Interviewer: The target is a DUF3081 domain-containing protein from Pseudoteredinibacter.

Target sequence: MSSPQDRRRILLAAGLIQAHGHQQDGVYHLDQVQLDKGPDGYQICLHYNGVNLNLGFHHTLNSDAANRRELEAFYDRLDRIIKNYS

Starting binder sequence: HPVPEELYESPFLQVGLLDDVVTERVRIDRRRGRVTFYLRRKSTGERFAIIFIYDPREEAFYAPNPDGRPYEAPLPPQ

Backbone model:
Amino acid sequence: MSSPQDRRRILLAAGLIQAHGHQQDGVYHLDQVQLDKGPDGYQICLHYNGVNLNLGFHHTLNSDAANRRELEAFYDRLDRIIKNYS
Amino acid sequence: HPVPEELYESPFLQVGLLDDVVTERVRIDRRRGRVTFYLRRKSTGERFAIIFIYDPREEAFYAPNPDGRPYEAPLPPQ
């Protein structure tokens, strides 16, 4: 399910969302993606178009995407953020 | 199996997302596939270390103790 490239793109995009996004109530917003790090700050919880991606320190990557198409759309959005803000 | 060099970036990206933390030292043990971050919490001055270990089955680094472990200053030599 998760590849090293998937982890890398999530981490890179999260860093850019945190650096360039608008923060409101502990949530960072950039280009329709939200980043929430949870109450302890160790989670990477991304939200886009009704879909969540969650990455923890234990290489667990999980998502509530209904199908591969939704997950691919999420990754495409993250790739665009990486391209636009790097 | 040597750890692919590009995978060492991931622990740095994860630590870079932590709030209220300063990295005081990083130790990379390429032979064992480990990266140790010696951190200080800015608000409290608490010093703790997070160790990332490479898991070749998952092709990823993980932190068995993500809350970290306390360490005493001075830091060991690099």

Designer: All structures here are predicted, and every binding outcome is inferred from them rather than measured.

Interviewer: What does L13V do to the binder?

Designer: It is expected to reduce affinity sharply. Leu13, in the binder's first helix, rests against target Leu11 and Leu12, whereas the mutant has no reliable binding mode. Valine is shorter and less comfortable in helices, so it probably covers this hydrophobic patch poorly.

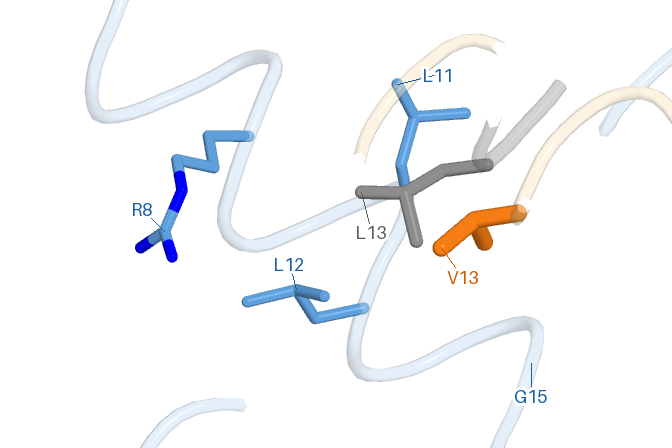
L13V near target Arg8, Leu11, Leu12 and Gly15, with the old side chain gray, the new one orange and target residues blue. These views use one predicted model apiece and draw its polar contacts as dashes; some don't hold up in repeat predictions, and the text doesn't count them.

Interviewer: What about Y62R with A63N?

Designer: A large loss of affinity is expected. Binder Tyr62, on strand 4, lies against target His58 and His59, while neighboring Ala63 touches target Phe57 and hydrogen-bonds to its backbone. The mutant cannot be placed with confidence. Either mutation could spoil the close fit to this target loop.

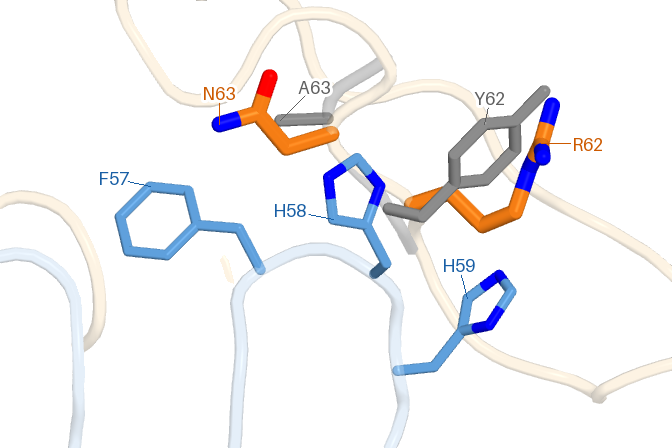
Y62R and A63N laid onto the parent's pose, beside target Phe57, His58 and His59.

Interviewer: And L7M with E58S?

Designer: Expected affinity is about the same, so the parent sequence stays. Binder Met7 touches target Pro4 as leucine does. Loop residue Ser58 trades glutamate's packing against target His59 for hydrogen bonds to His59 and Arg7. Binder Ala60 and Ala63 lose some packing, perhaps offsetting the new bonds.

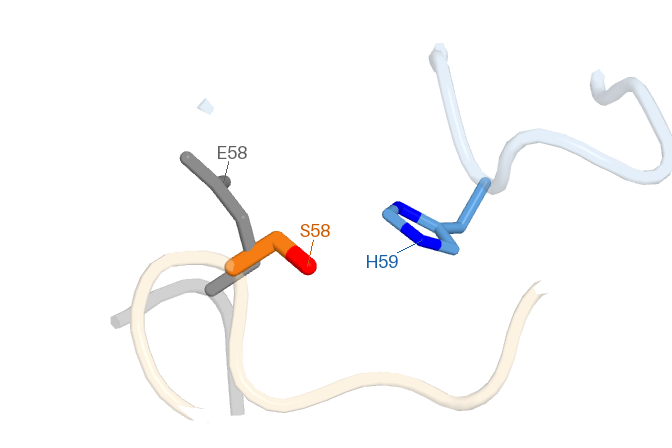
E58S beside target His59.

Interviewer: How does F61R fare?

Designer: It is expected to reduce affinity greatly. Binder Phe61, on strand 4, only grazes target Phe57 and His59, yet arginine leaves no dependable complex. Those contacts hardly explain the loss; the ring may instead support the binder's own fold.

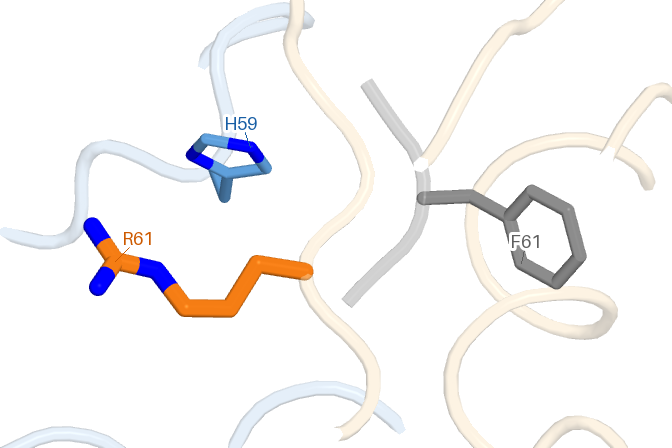
F61R laid onto the parent's pose, near target His59.

Interviewer: What happens with S10A?

Designer: This mutation is expected to enhance affinity, and it joins the parent sequence. Both serine and alanine only brush target Leu11, but binder Leu18 gains contact with target Phe57. Alanine favors helices and may steady the first helix while staying small.

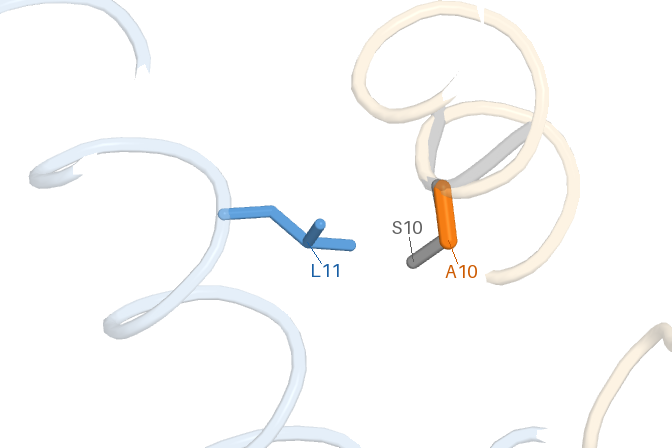
S10A beside target Leu11.

Interviewer: And L18A?

Designer: Expected affinity falls steeply. Binder Leu18 reaches from a loop to target Tyr42 and Phe57, and with alanine no convincing complex emerges. A methyl group is probably too small to fill the space by those rings.

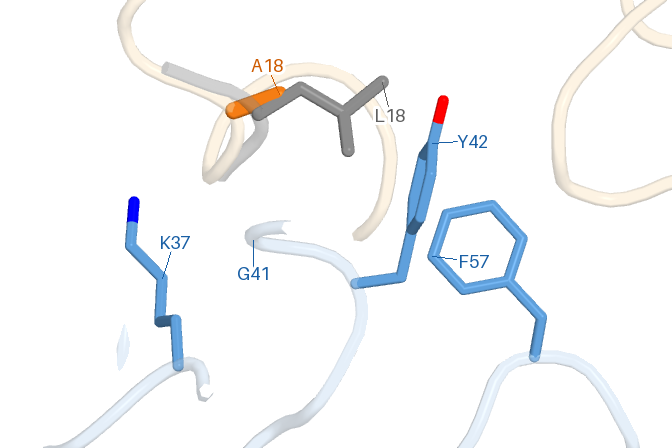
L18A laid onto the parent's pose, near target Lys37, Gly41, Tyr42 and Phe57.

Interviewer: What comes of P2V with P64H?

Designer: The pair is expected to reduce affinity and is not kept. Neither binder loop position holds a steady target contact, before or after. The binder shifts, however, bringing its Tyr71 onto target Tyr42 and taking its Pro66 off target Phe57. Replacing a rigid proline may alter a loop's shape.

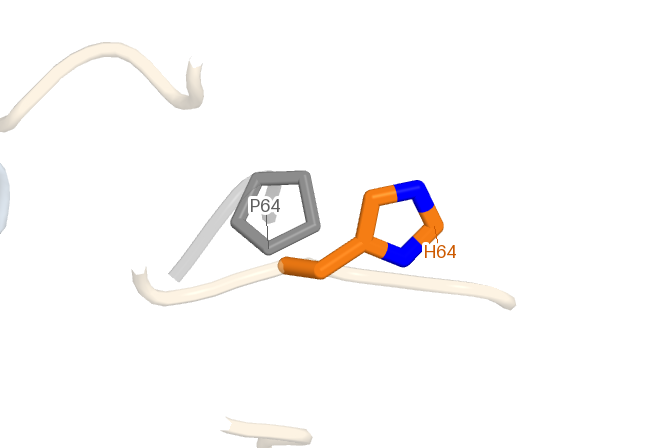
P64H, with no target residue close enough to draw.

Interviewer: How about L17M with L18D?

Designer: Affinity is expected to be much lower. In the parent, Leu17 nestles against target Ala14, Gln18 and Ile44, and Leu18 against target Tyr42 and Phe57. The mutant's placement is uncertain. Burying charged aspartate by those rings is plausibly costly, though methionine may contribute.

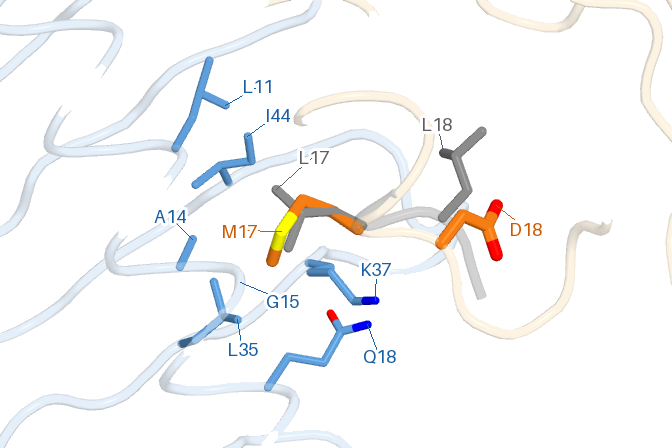
L17M and L18D laid onto the parent's pose, with target residues including Ala14, Gln18, Lys37 and Ile44.

Interviewer: What do R41T and E58F do together?

Designer: They leave expected affinity essentially unchanged, and neither is retained. On binder strand 2, Thr41 gives up arginine's faint contact with target Tyr42. Binder Phe58 leans on target His59, whereas glutamate just grazes target Arg7. Binder Pro66 also leaves target Phe57, so gains and losses may cancel.

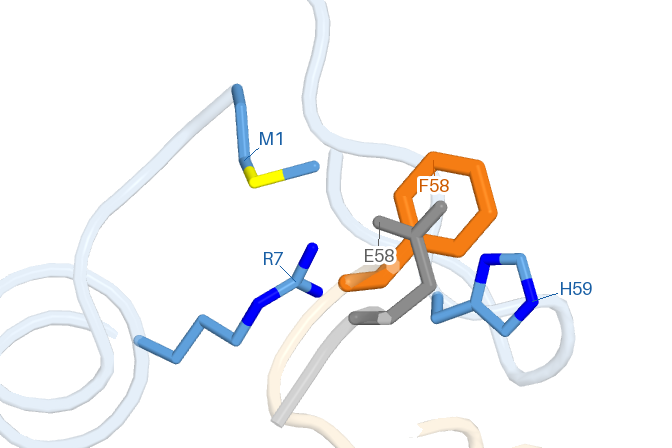
E58F near target Met1, Arg7 and His59.

Interviewer: And A10W?

Designer: It is expected to reduce affinity substantially. Tryptophan presses against target Arg7 and Leu11, where alanine only brushes Leu11, and binder Glu58 gains a salt bridge to that arginine. But binder Leu7 loses target Pro4, and binder Tyr62 loses target His58. The bulky ring may wedge the surfaces apart.

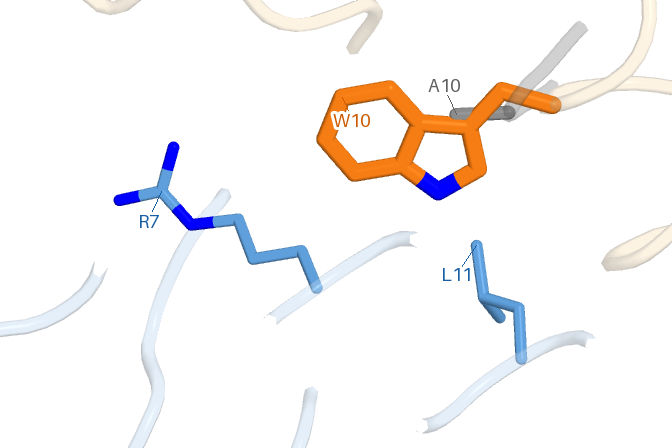
A10W beside target Arg7 and Leu11.

Interviewer: What about L7F with A10R?

Designer: Predicted affinity drops far below the parent's. In the binder's helix, Phe7 lacks leucine's contact with target Pro4, and Arg10 lies against target Arg8, bringing positive charges together. Repulsion is a plausible cause, but the mutations' effects cannot be separated.

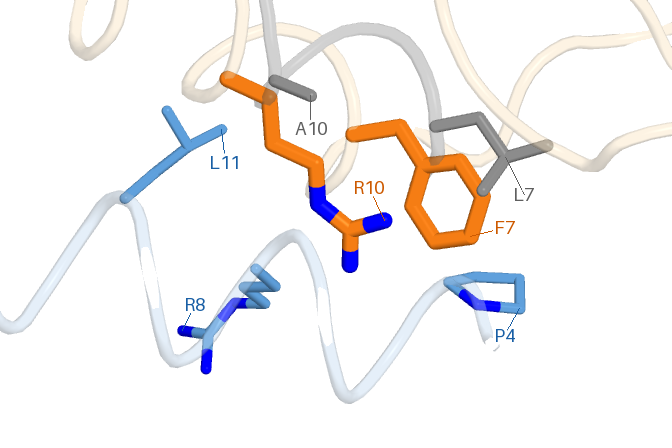
A10R and L7F near target Pro4, Arg8 and Leu11.

Interviewer: How does L17Y compare with the parent sequence?

Designer: A large reduction in affinity is expected. Binder Tyr17 keeps leucine's contacts with target Ala14 and Ile44 and its backbone hydrogen bond to Lys37. It leaves target Gln18, spreads onto Leu35, Lys37 and Gln43, and hydrogen-bonds to the Gln43 backbone. These contacts don't explain the loss, though the ring may fit less comfortably than leucine.

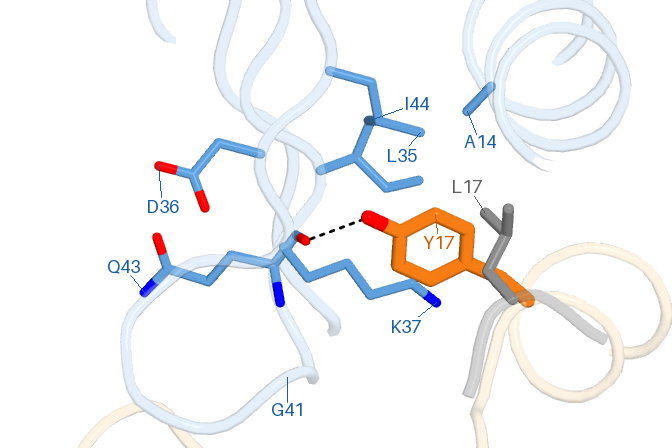
L17Y among target residues including Ala14, Leu35, Lys37, Gln43 and Ile44.

Interviewer: And D67S?

Designer: No real change in affinity is expected, so Asp67 stays. Either side chain in this binder loop only skims target Tyr42, suggesting a peripheral position. Binder Pro66 gains a backbone hydrogen bond to that tyrosine without evident benefit.

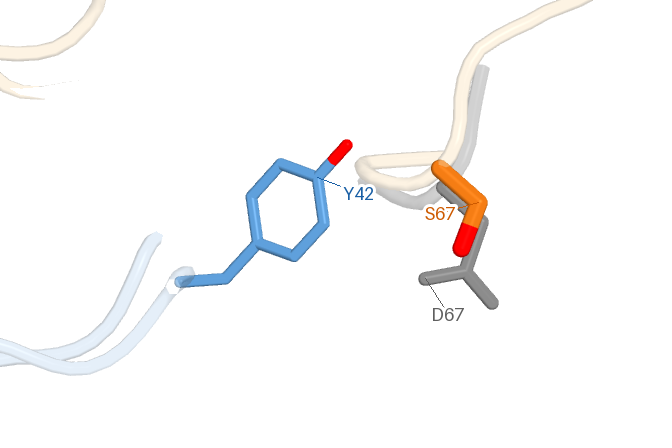
D67S beside target Tyr42.

Interviewer: What happens with P2V and Q14M?

Designer: Together they are expected to enhance affinity, and both enter the parent sequence. Binder position 2 still has no steady target contact. In the helix, Met14 keeps glutamine's contact with target Leu11 and also reaches Phe57. Binder Tyr62 gains target Thr60 and binder Pro70 gains target Tyr42, while binder Ala60 and Pro66 lose some packing. A flexible, nonpolar methionine bridging hydrophobic residues is the likelier explanation, but no mutant isolates it.

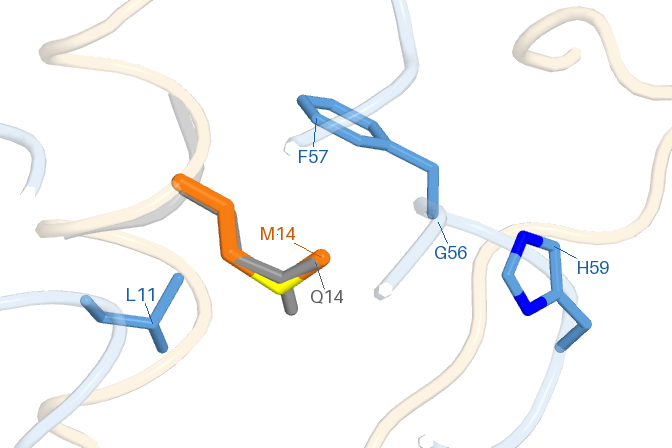
Q14M near target Leu11, Gly56, Phe57 and His59.

Interviewer: What about E59Q with A63G?

Designer: This mutant is expected to reduce affinity severely. On binder strand 4, Gln59 preserves glutamate's backbone hydrogen bond to target Arg7. Binder Gly63, however, loses both alanine's packing and its backbone bond with target Phe57, and binder Ala60 and Tyr62 shed contacts too. Glycine's flexibility may loosen this segment, although E59Q could share responsibility.

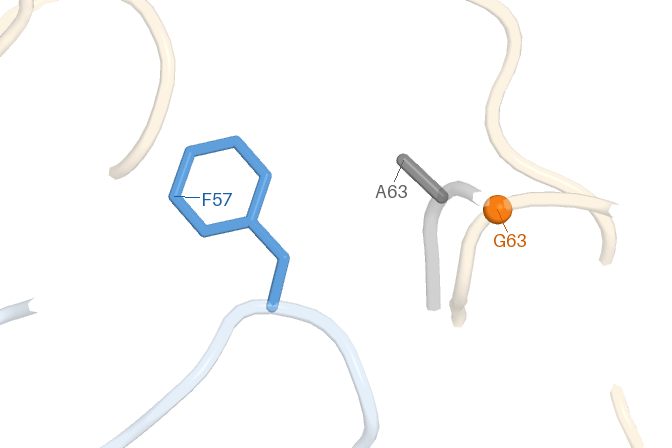
A63G beside target Phe57.

Interviewer: And R25A with I50L?

Designer: Expected affinity holds level, and the parent sequence stands. Binder position 25, on strand 1, has no lasting target contact either way. On strand 3, Leu50 keeps isoleucine's contact with target Tyr42 and adds Phe57, while binder Ala63 stops packing against that ring, possibly an even trade.

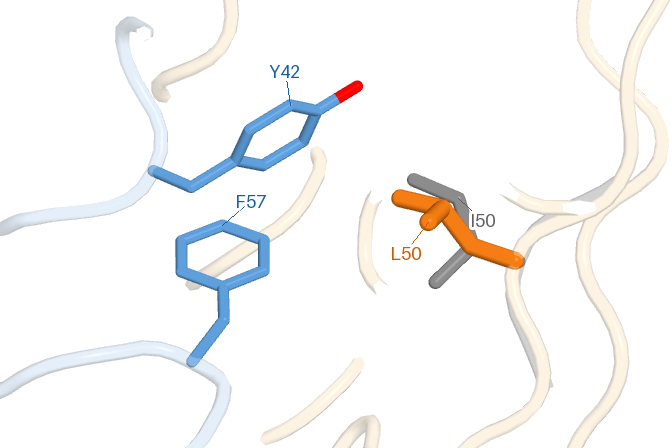
I50L in the double mutant, near target Tyr42 and Phe57.

Interviewer: What does I50L do alone?

Designer: It too is expected to leave affinity about the same, so Ile50 remains. Either residue touches target Tyr42, and binder Ala63 again loses its packing against target Phe57. The site seems to accept both hydrophobic shapes, and the comparison suggests R25A matters little.

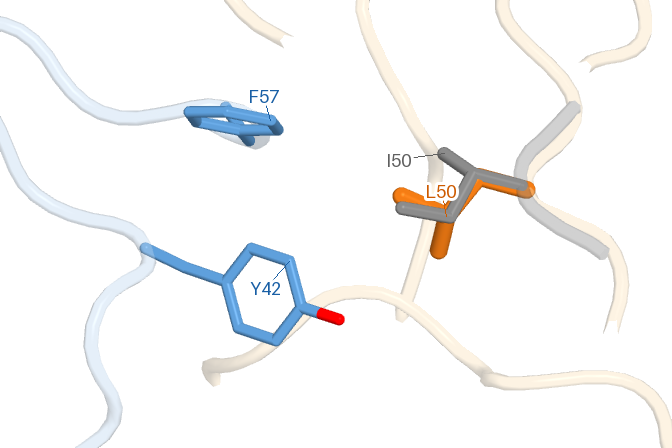
I50L near target Tyr42 and Phe57.

Interviewer: And P64H alone?

Designer: It is expected to reduce affinity markedly. Neither proline nor histidine steadily touches the target here, yet binder Ala63 loses its backbone bond to target Phe57. Binder Leu18 and Tyr62 also part from target Tyr42 and Thr60, respectively. Proline probably holds this loop in shape, which also fits the earlier decline when P64H accompanies P2V.

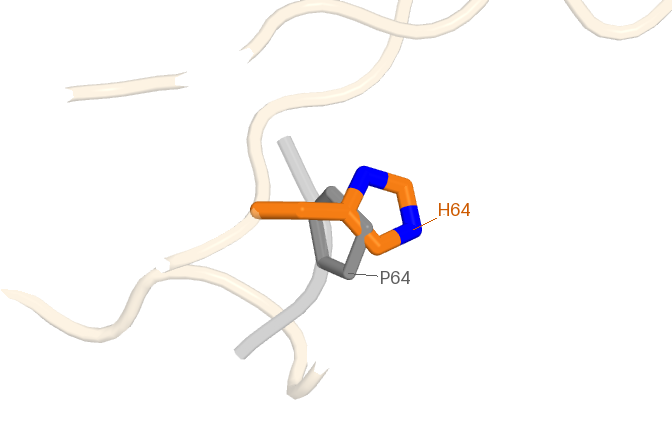
P64H with the old binder laid onto the new pose and no target residue close enough to draw.

Interviewer: Which design is best overall?

Designer: The one carrying P2V, S10A and Q14M, which together are expected to enhance affinity greatly over the start. Its interface is predicted with confidence.

Final binder sequence: HVVPEELYEAPFLMVGLLDDVVTERVRIDRRRGRVTFYLRRKSTGERFAIIFIYDPREEAFYAPNPDGRPYEAPLPPQ

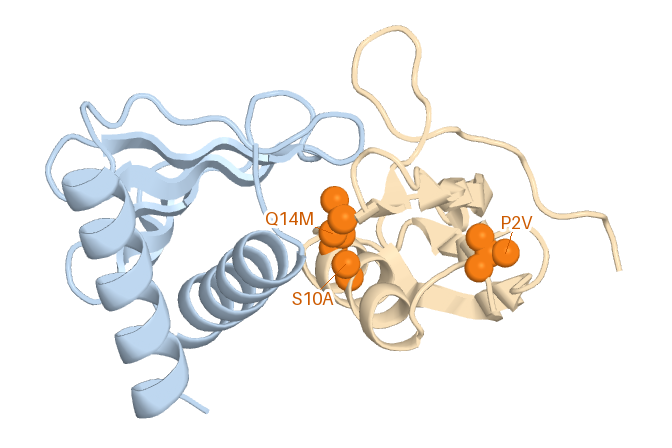
The whole final complex, with the target pale blue, the binder pale orange and the side chains changed by P2V, S10A and Q14M as orange spheres.

Interviewer: What does this target want from a binder?

Designer: The predictions favor medium-sized nonpolar side chains along the binder's first helix and the loop after it. Leu13 covers target Leu11 and Leu12, Met14 bridges target Leu11 and Phe57, Leu17 fits against target Ala14, Gln18 and Ile44, and Leu18 meets target Tyr42 and Phe57. Position 10 does best as a small alanine. Binder Glu9 and Asp19 flank this patch with salt bridges to target Arg8 and Lys37, though no mutant tests them.

They also favor a close fit to the target loop from Phe57 to Thr60, with an aromatic binder Tyr62 and with Ala63 bonded to the target backbone, apparently supported by binder Phe61 and Pro64. Binder Ile50, Phe52 and Pro70 add nonpolar cover around the target's aromatic rings, and binder positions 50, 58 and 67 tolerate the substitutions described.

The predictions argue against shrinking binder Leu13 or Leu18, putting tyrosine at 17 or bulk at 10, and replacing Phe61 with arginine or Pro64 with histidine. Paired mutations also cast doubt on charge at 10, 18 or 62, and on glycine or asparagine at 63. Extra contacts alone do not ensure higher predicted affinity.